A tyrosine stood at one end of this site, on a short helix that also offered a lysine and leucines. Beside it ran loops rich in phenylalanine, with polar and charged residues scattered among them. This surface belonged to our target, a DUF192 domain-containing protein from Chloroflexota.

The target sequence: MHIYNRTRQTTLATAARRAQSYKTRLLGLMFQNHLPEGEALLLEPESSIHTFFMRFPIDVLYLDKSYSVLRADPAMPPNRIGPLVTRGCHAVLELPPGTIAATQTEVGDQLSLVSEA

The starting design, a 93-residue minibinder: GFEELKDAFEEMLDKLGKSSIKKDVKEIEKLSKEYKKAKSKKDKEKLEEEAKGVFLKIIDKLFKDDKIEYSDADLILIKVFFGALWAKFLDLN

A model of the two together, with the target as the first chain:
């Protein structure tokens, strides 16, 4: 799955995965050593995240039902809990650190998700 | 605090008929005591891997029954408690 920032005309991910079960949403990126550039994890439905058990920082985007950016947390460190409430949040996108800056992504930007298969 | 979160989590377990998970929480607390005593990086890493295994067991027990519908509040409580328990294990506070 590809994820594009339509507002900035940049690419956030070329190999994004979706987590939709209770188990996969809770697991997230737990116990992984890194998240490769071009990869991403989209947690949907989801309103908050944690970085417990992670070994690396991540960039985090909080998205509404239309995949507009409600909040952007660059380089969120391991062993933290994100905001418990982000009003209107439907999905959370976890990205390699530095992706928000590299794609110039800001609050209010519109994203699009495109399946390749 | 932590004891309030643990009490809320265990009340949720009782309501869901998942009281057996309380033993797994106690196992993590036992491993935490061993972790604090461990002197070498290798011993600490081994205890971390053991604790991660117990957390994975808890996750499996919570979500293997597809008949259970978790509220948003329950899912938040699970996340917050797991984080607090892991932070306590690592002695971060």
């Amino acid at each position: 799955m590809h994820i594009y920032n339509r507002t900035r005309q940049t690419t956030l991910a070329t190999a994004a995965r979706r987590a939709q079960s209770y188990k996969t949403r809770l697991l997230g990126l737990m116990f992984q050593n890194h998240l490769p550039e071009g990869e991403a994890l989209l947690l949907e439905p989801e309103s908050s995240i944690h970085t417990f058990f992670m070994r690396f920082p991540i960039d985090v985007l909080y998205l509404d039902k239309s995949y507009s950016v409600l909040r952007a947390d660059p380089a969120m460190p391991p062993n933290r809990i994100g905001p418990l409430v982000t009003r209107g949040c439907h999905a959370v996108l976890e990205l390699p650190p530095g992706t928000i800056a590299a794609t110039q992504t800001e609050v209010g930007d519109q994203l699009s998700l495109v399946s390749e298969a | 605090g932590f004891e309030e979160l643990k009490d809320a989590f265990e009340e949720m377990l009782d309501k869901l008929g998942k009281s057996s998970i309380k033993k797994d929480v106690k196992e993590i607390e036992k491993l935490s005591k061993e972790y604090k005593k461990a002197k070498s990086k290798k011993d600490k890493e081994k205890l971390e891997e053991e604790a991660k295994g117990v957390f994975l067991k808890i996750i499996d027990k919570l979500f293997k029954d597809d008949k259970i519908e978790y509220s948003d509040a329950d899912l938040i409580l699970i996340k917050v408690f797991f984080g607090a328990l892991w932070a306590k294990f690592l002695d971060l506070n």

Every structure here was computed, so take each effect on binding as a prediction, never a measurement.

The binder met the target through its third and fourth helices and the loop between them. Its F63, Y70 and L75 gathered around the target's Y22, while its K52, F55, L56 and W86 faced the target's F31, F52 and F53. Salt bridges joined binder D60 to target K23 and binder K79 to target E46. A script chose the mutations, always in the binder, and each mutant was compared with the best design so far, which I'll call the reference.

## Mutant 1: both helices and the loop

Think of K52→E/Y70→W/V80→L/W86→E as a predicted upgrade to binding. In helix 3, E52 kept the lysine's contact with the target's F31 but removed a positive charge near the target's R55. In the loop, W70 preserved the tyrosine's packing and backbone hydrogen bond with Y22.

In helix 4, L80 leaned on the target's I81, where valine had met L84. E86 still lay against the target's F52 and F53, but traded the tryptophan's hydrogen bond to target N79 for packing there and a hydrogen bond to the F53 backbone. Charge relief and that new bond were both plausible contributors, though we couldn't separate them. This mutant became the reference, carrying all four mutations forward.

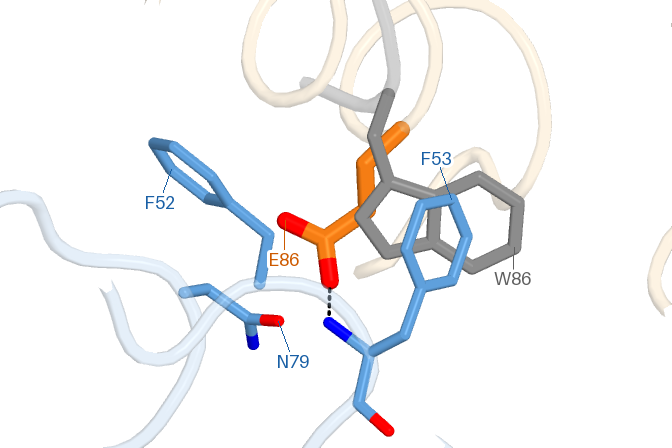
W86→E beside target F52, F53 and N79, with the old side chain gray, the new one orange and the target's residues blue. Dashes in these pictures mark polar contacts in a single prediction; the text goes by what most predictions agree on, which may be fewer bonds.

## Mutant 2: two valines

According to the structural model, L56→V/F63→V sharply decreased binding, and the mutant could not be placed reliably. In helix 3, L56 had rested on the target's F31, and F63 had spanned Y22, K23 and L26. Valine is shorter than either and less comfortable in a helix, so lost reach was a reasonable suspect at both positions.

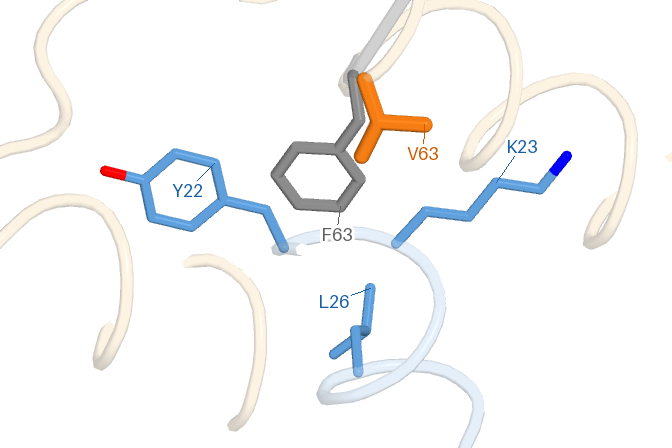
F63→V laid onto the reference's pose, with target Y22, K23 and L26.

## Mutant 3: positions 63, 69, 80 and 86

On the matter of F63→M/E69→F/L80→R/E86→Y, predicted binding suffered. M63 reached the target's Y22 and K23 but no longer L26, and loop residue 69 only grazed Y22 before and after. R80 gave up the contact with I81 and found no lasting partner. Y86 stayed against the target's F52 and F53 but lost N79 and the backbone hydrogen bond. Binder K79 picked up the target's H50, evidently too little to offset the losses.

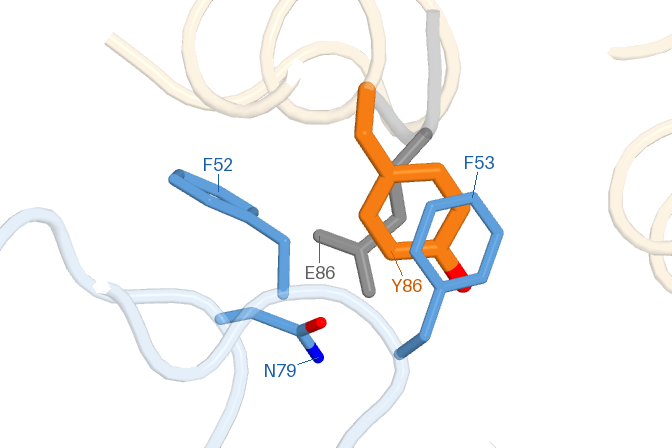
E86→Y with target F52, F53 and N79.

## Mutant 4: positions 52 and 69

Think of E52→R/E69→L as a downgrade to modelled binding. L69 remained at the fringe of the target's Y22. R52 kept F31, added packing against the target's R55 and hydrogen-bonded to the F53 backbone, while binder E49 gained a salt bridge to R55. So the interface looked richer, but a positive charge was back beside the target's arginine. Repulsion was the likeliest explanation, although this mutation wasn't tested alone.

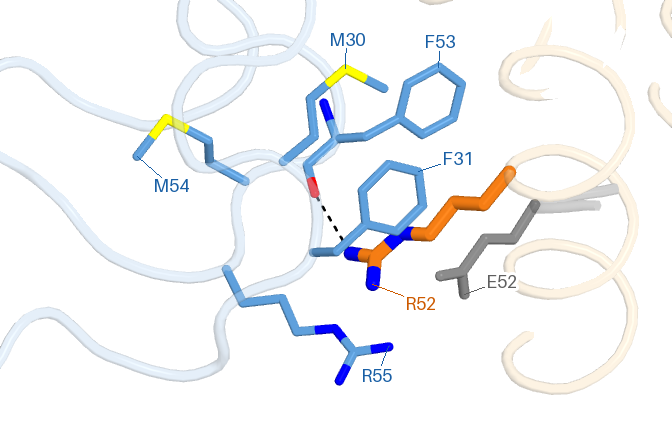
E52→R with target M30, F31, F53, M54 and R55.

## Mutant 5: leucine at 79

According to the structural model, K79→L greatly weakened binding, leaving no trustworthy arrangement of the complex. From helix 4, this lysine had formed a salt bridge with the target's E46 and a hydrogen bond to the backbone of S48. Leucine can do neither. With only one mutation in play, we could infer that this polar anchor mattered a great deal.

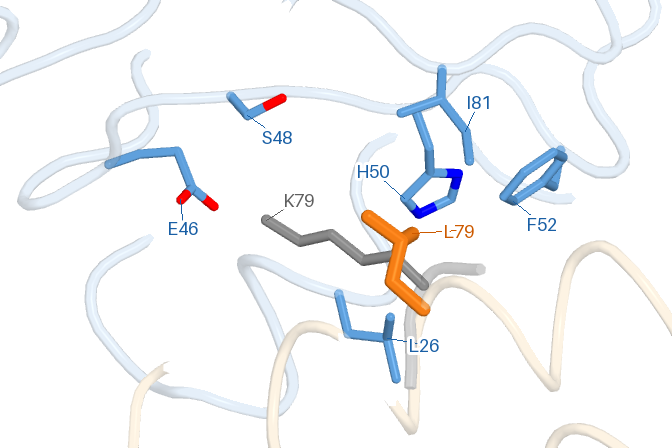
K79→L with target L26, E46, S48, H50, F52 and I81.

## Mutant 6: positions 56, 68, 78 and 86

On the matter of L56→R/I68→V/I78→G/E86→Q, predicted binding suffered badly, and no convincing complex emerged. Arginine put a charge where leucine had covered the target's F31. Glycine removed the side chain that met L26 and may have loosened helix 4. Glutamine took the charge from position 86, while valine trimmed a loop residue that had only brushed Y22. The blame couldn't be divided among them.

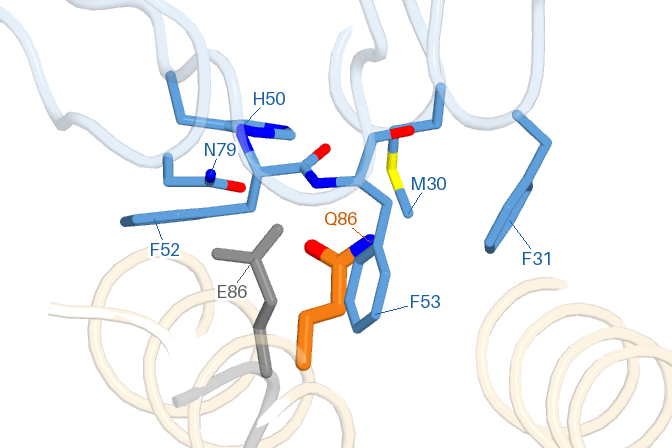
E86→Q laid onto the reference's pose, with target M30, F31, H50, F52, F53 and N79.

## Mutant 7: positions 68 and 79

Think of I68→V/K79→M as a major downgrade to predicted binding. Again the model couldn't settle on a placement. Methionine has much of lysine's length and flexibility, but no ammonium group to offer the target's E46 and S48. Since I68 was peripheral to the interface, I'd suspect the missing charge, in line with the leucine result.

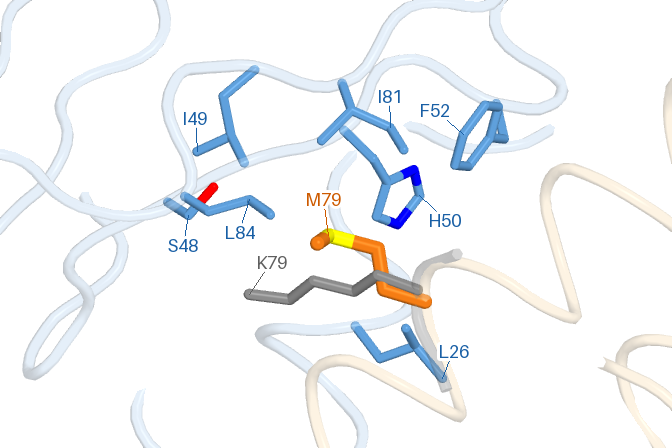
K79→M with target L26, S48, I49, H50, F52, I81 and L84.

## Mutant 8: methionine at 75

According to the structural model, L75→M increased binding. This helix 4 position lay against the target's Y22 both before and after, and binder I59 gained a contact with K23. Methionine's unbranched chain and polarizable sulfur often suit an aromatic neighbor, and may have let the helices settle more closely. M75 was carried forward in the new reference.

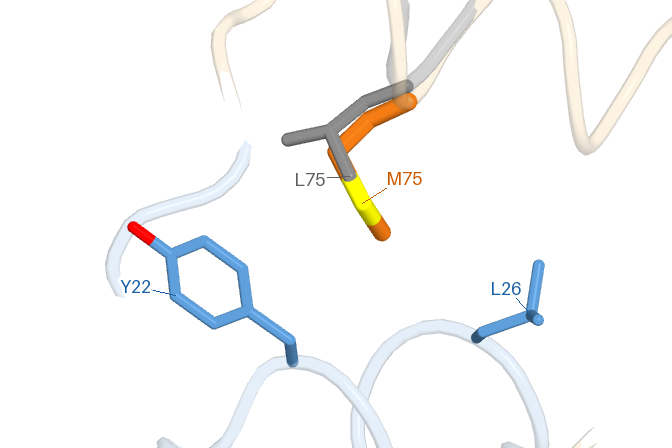
L75→M with target Y22 and L26.

## Mutant 9: positions 56, 70, 80 and 86

On the matter of L56→W/W70→I/L80→I/E86→Y, computed binding fell steeply, with no dependable docking. Tryptophan may have been too bulky where leucine met the target's F31, and I70 removed an aromatic partner for Y22. I80 reshaped the side chain next to I81, and Y86 replaced the glutamate that bonded to the F53 backbone. Several of these could have contributed.

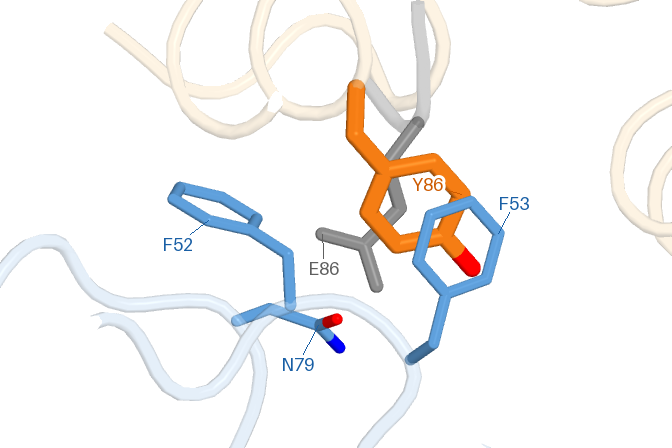
E86→Y with target F52, F53 and N79.

## Mutant 10: leucine, tyrosine and prolines

Think of L56→Y/F63→L/E69→P/L92→P as a severe downgrade in the prediction, which left the binder's position uncertain. Y56 enlarged the side chain facing the target's F31, and L63 removed the ring spanning Y22, K23 and L26. The prolines fell at loop positions with little or no target contact, though they could have constrained the backbone. No single cause could be picked out.

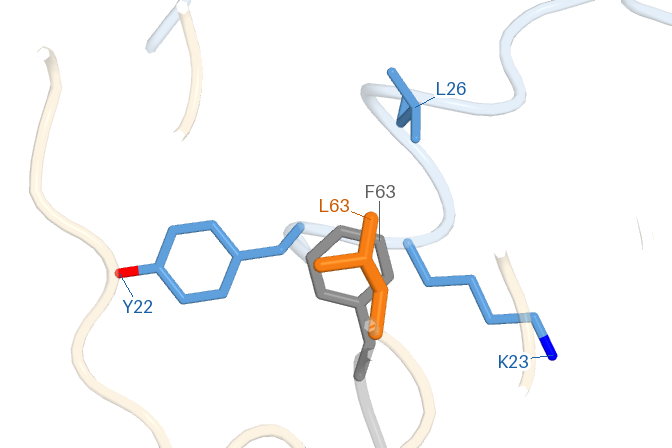
F63→L with target Y22, K23 and L26.

## Mutant 11: positions 55 and 76

According to the structural model, F55→I/I76→L greatly increased binding. In helix 3, F55 had touched only the target's F53, whereas the smaller I55 met both F31 and F53. In helix 4, L76 lightly brushed I81 as well as L84, which isoleucine had already grazed. Binder E86 also gained a hydrogen bond to the target's N79. A snugger fit among the phenylalanines was an attractive explanation, but the credit belonged to the pair, and both went into the new reference.

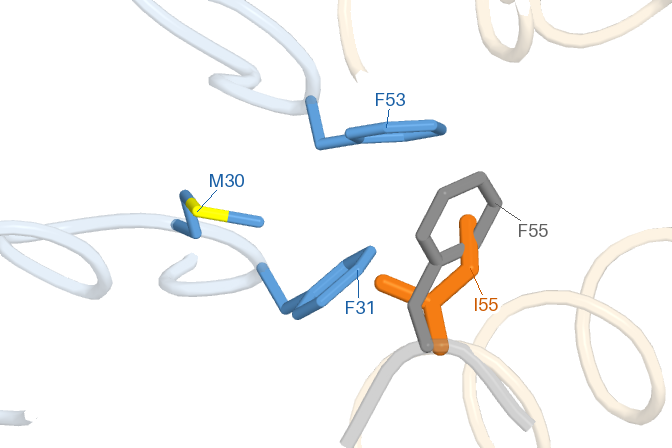
F55→I with target M30, F31 and F53.

## Mutant 12: tryptophan at 86

On the matter of E86→W, modelled binding suffered heavily. This restored the starting residue, now as the only change. Glutamate had nestled against the target's F52, F53 and N79, hydrogen-bonding to N79 and the F53 backbone. Tryptophan retained only the packing against F53, and a new contact between binder I59 and target L27 didn't compensate. This aromatic-looking corner apparently favored a compact hydrogen-bond acceptor.

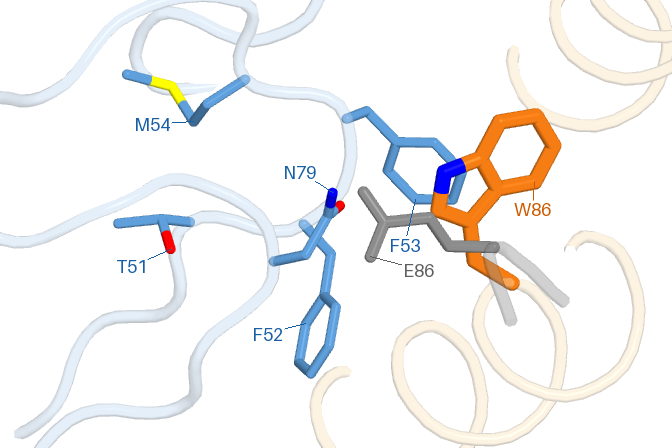
E86→W with target T51, F52, F53, M54 and N79.

## Mutant 13: phenylalanine at 79

Think of K79→F as a large predicted downgrade. By now the lysine also lay along the target's H50 and I81. Phenylalanine found packing against L26 and H50, but surrendered I81, the E46 salt bridge and the S48 hydrogen bond. Binder E86 lost its bond to target N79 too. As with leucine and methionine, a nonpolar side chain seemed no substitute for the charge.

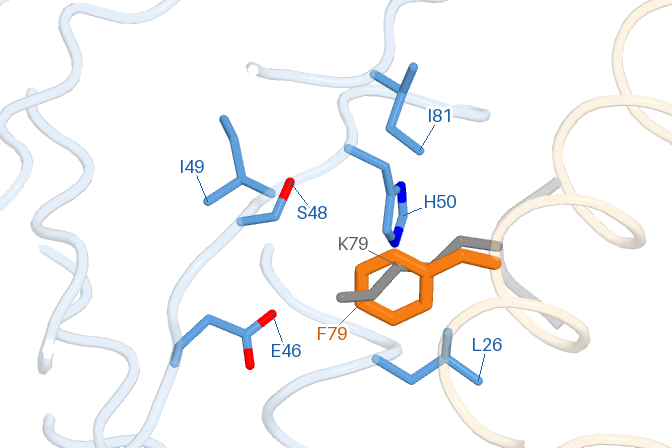
K79→F with target L26, E46, S48, I49, H50 and I81.

## Mutant 14: positions 63 and 90

According to the structural model, F63→I/L90→W sharply reduced binding. I63 still touched the target's Y22, K23 and L26. Loop residue 90 went from skimming the target's N79 to resting on F53, which binder F82 now reached as well. However, binder I59 lost K23, and E86 lost its hydrogen bond to N79. The binder may have shifted, but these contacts didn't fully explain so large a drop.

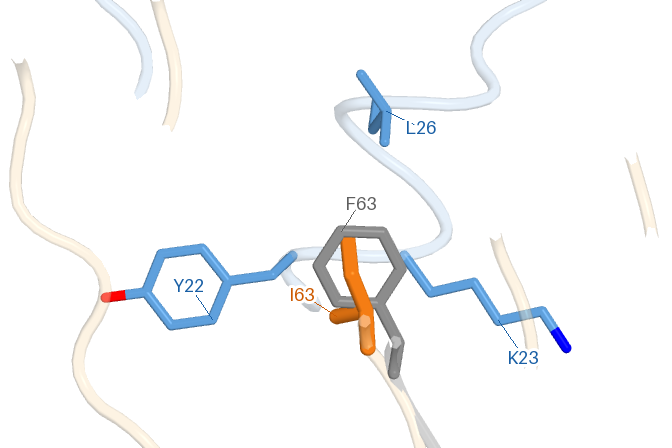
F63→I with target Y22, K23 and L26.

## Mutant 15: tyrosine at 86

On the matter of E86→Y, tested alone this time, predicted binding declined. Tyrosine kept contact with the target's F53 and N79, including a hydrogen bond to N79, and binder F82 gained M30. The packing against the target's F52 and the bond to the F53 backbone were gone. Keeping part of the polar network may explain why tyrosine cost less than tryptophan.

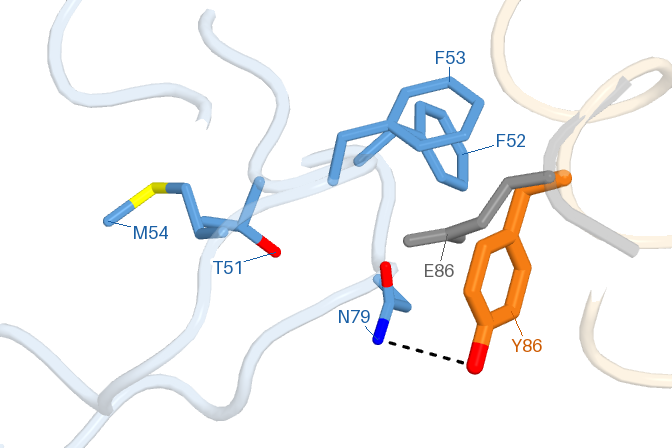
E86→Y with target T51, F52, F53, M54 and N79.

## Mutant 16: arginine at 63

Think of F63→R as a drastic downgrade to expected binding, with no credible bound pose. Phenylalanine had supplied a flat, nonpolar face to the target's Y22, L26 and the stem of K23. Arginine removed that face and probably brought a positive charge close to K23.

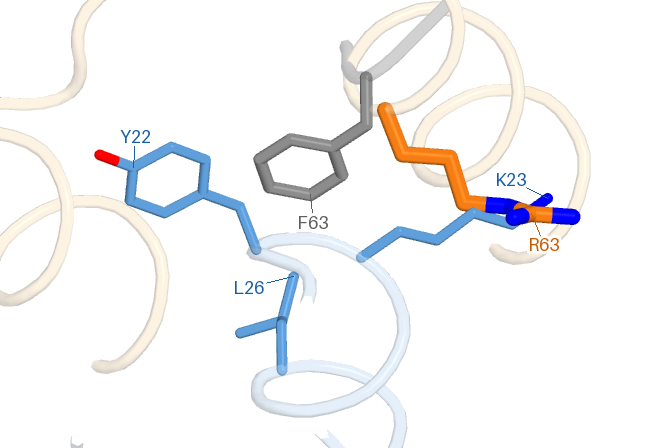
F63→R laid onto the reference's pose, with target Y22, K23 and L26.

## What the target favored

The best design overall was mutant 11, carrying K52→E/F55→I/Y70→W/L75→M/I76→L/V80→L/W86→E. It was predicted to bind far better than the start, with a confidently modelled interface.

Its sequence: GFEELKDAFEEMLDKLGKSSIKKDVKEIEKLSKEYKKAKSKKDKEKLEEEAEGVILKIIDKLFKDDKIEWSDADMLLIKLFFGALEAKFLDLN

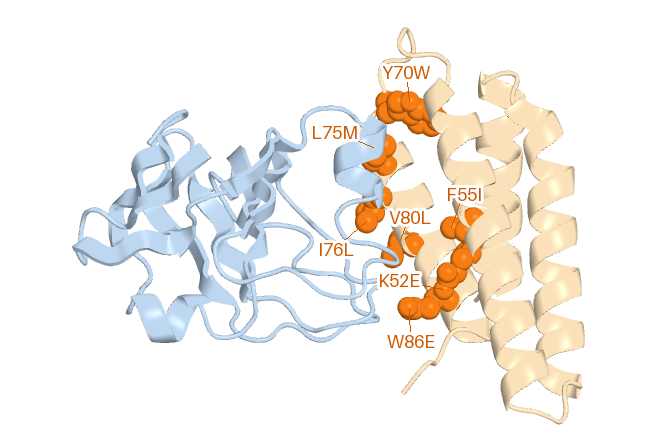
The whole final complex, with the target pale blue, the binder pale orange and side chains that differ from the start as orange spheres.

Around the target's Y22, K23 and L26, the predictions favored a hydrophobic cradle, with phenylalanine at binder position 63 and methionine at 75. W70, I59, I78 and F82 completed it, and D60 paired with K23. Against the target's F31 and F53, they favored medium aliphatic residues, I55 and L56, although neither position was varied alone.

They also favored well-placed charges: lysine at binder position 79 for the target's E46 and S48, glutamate at 86 for the target's N79 and F53 backbone, and, more tentatively, glutamate at 52, which ended up in a salt bridge with the target's R55.

The predictions argued against nonpolar residues at 79, large aromatics at 86, replacing the ring at 63, and probably a positive charge at 52. On this target, extra packing did not appear to repay the loss of a polar anchor.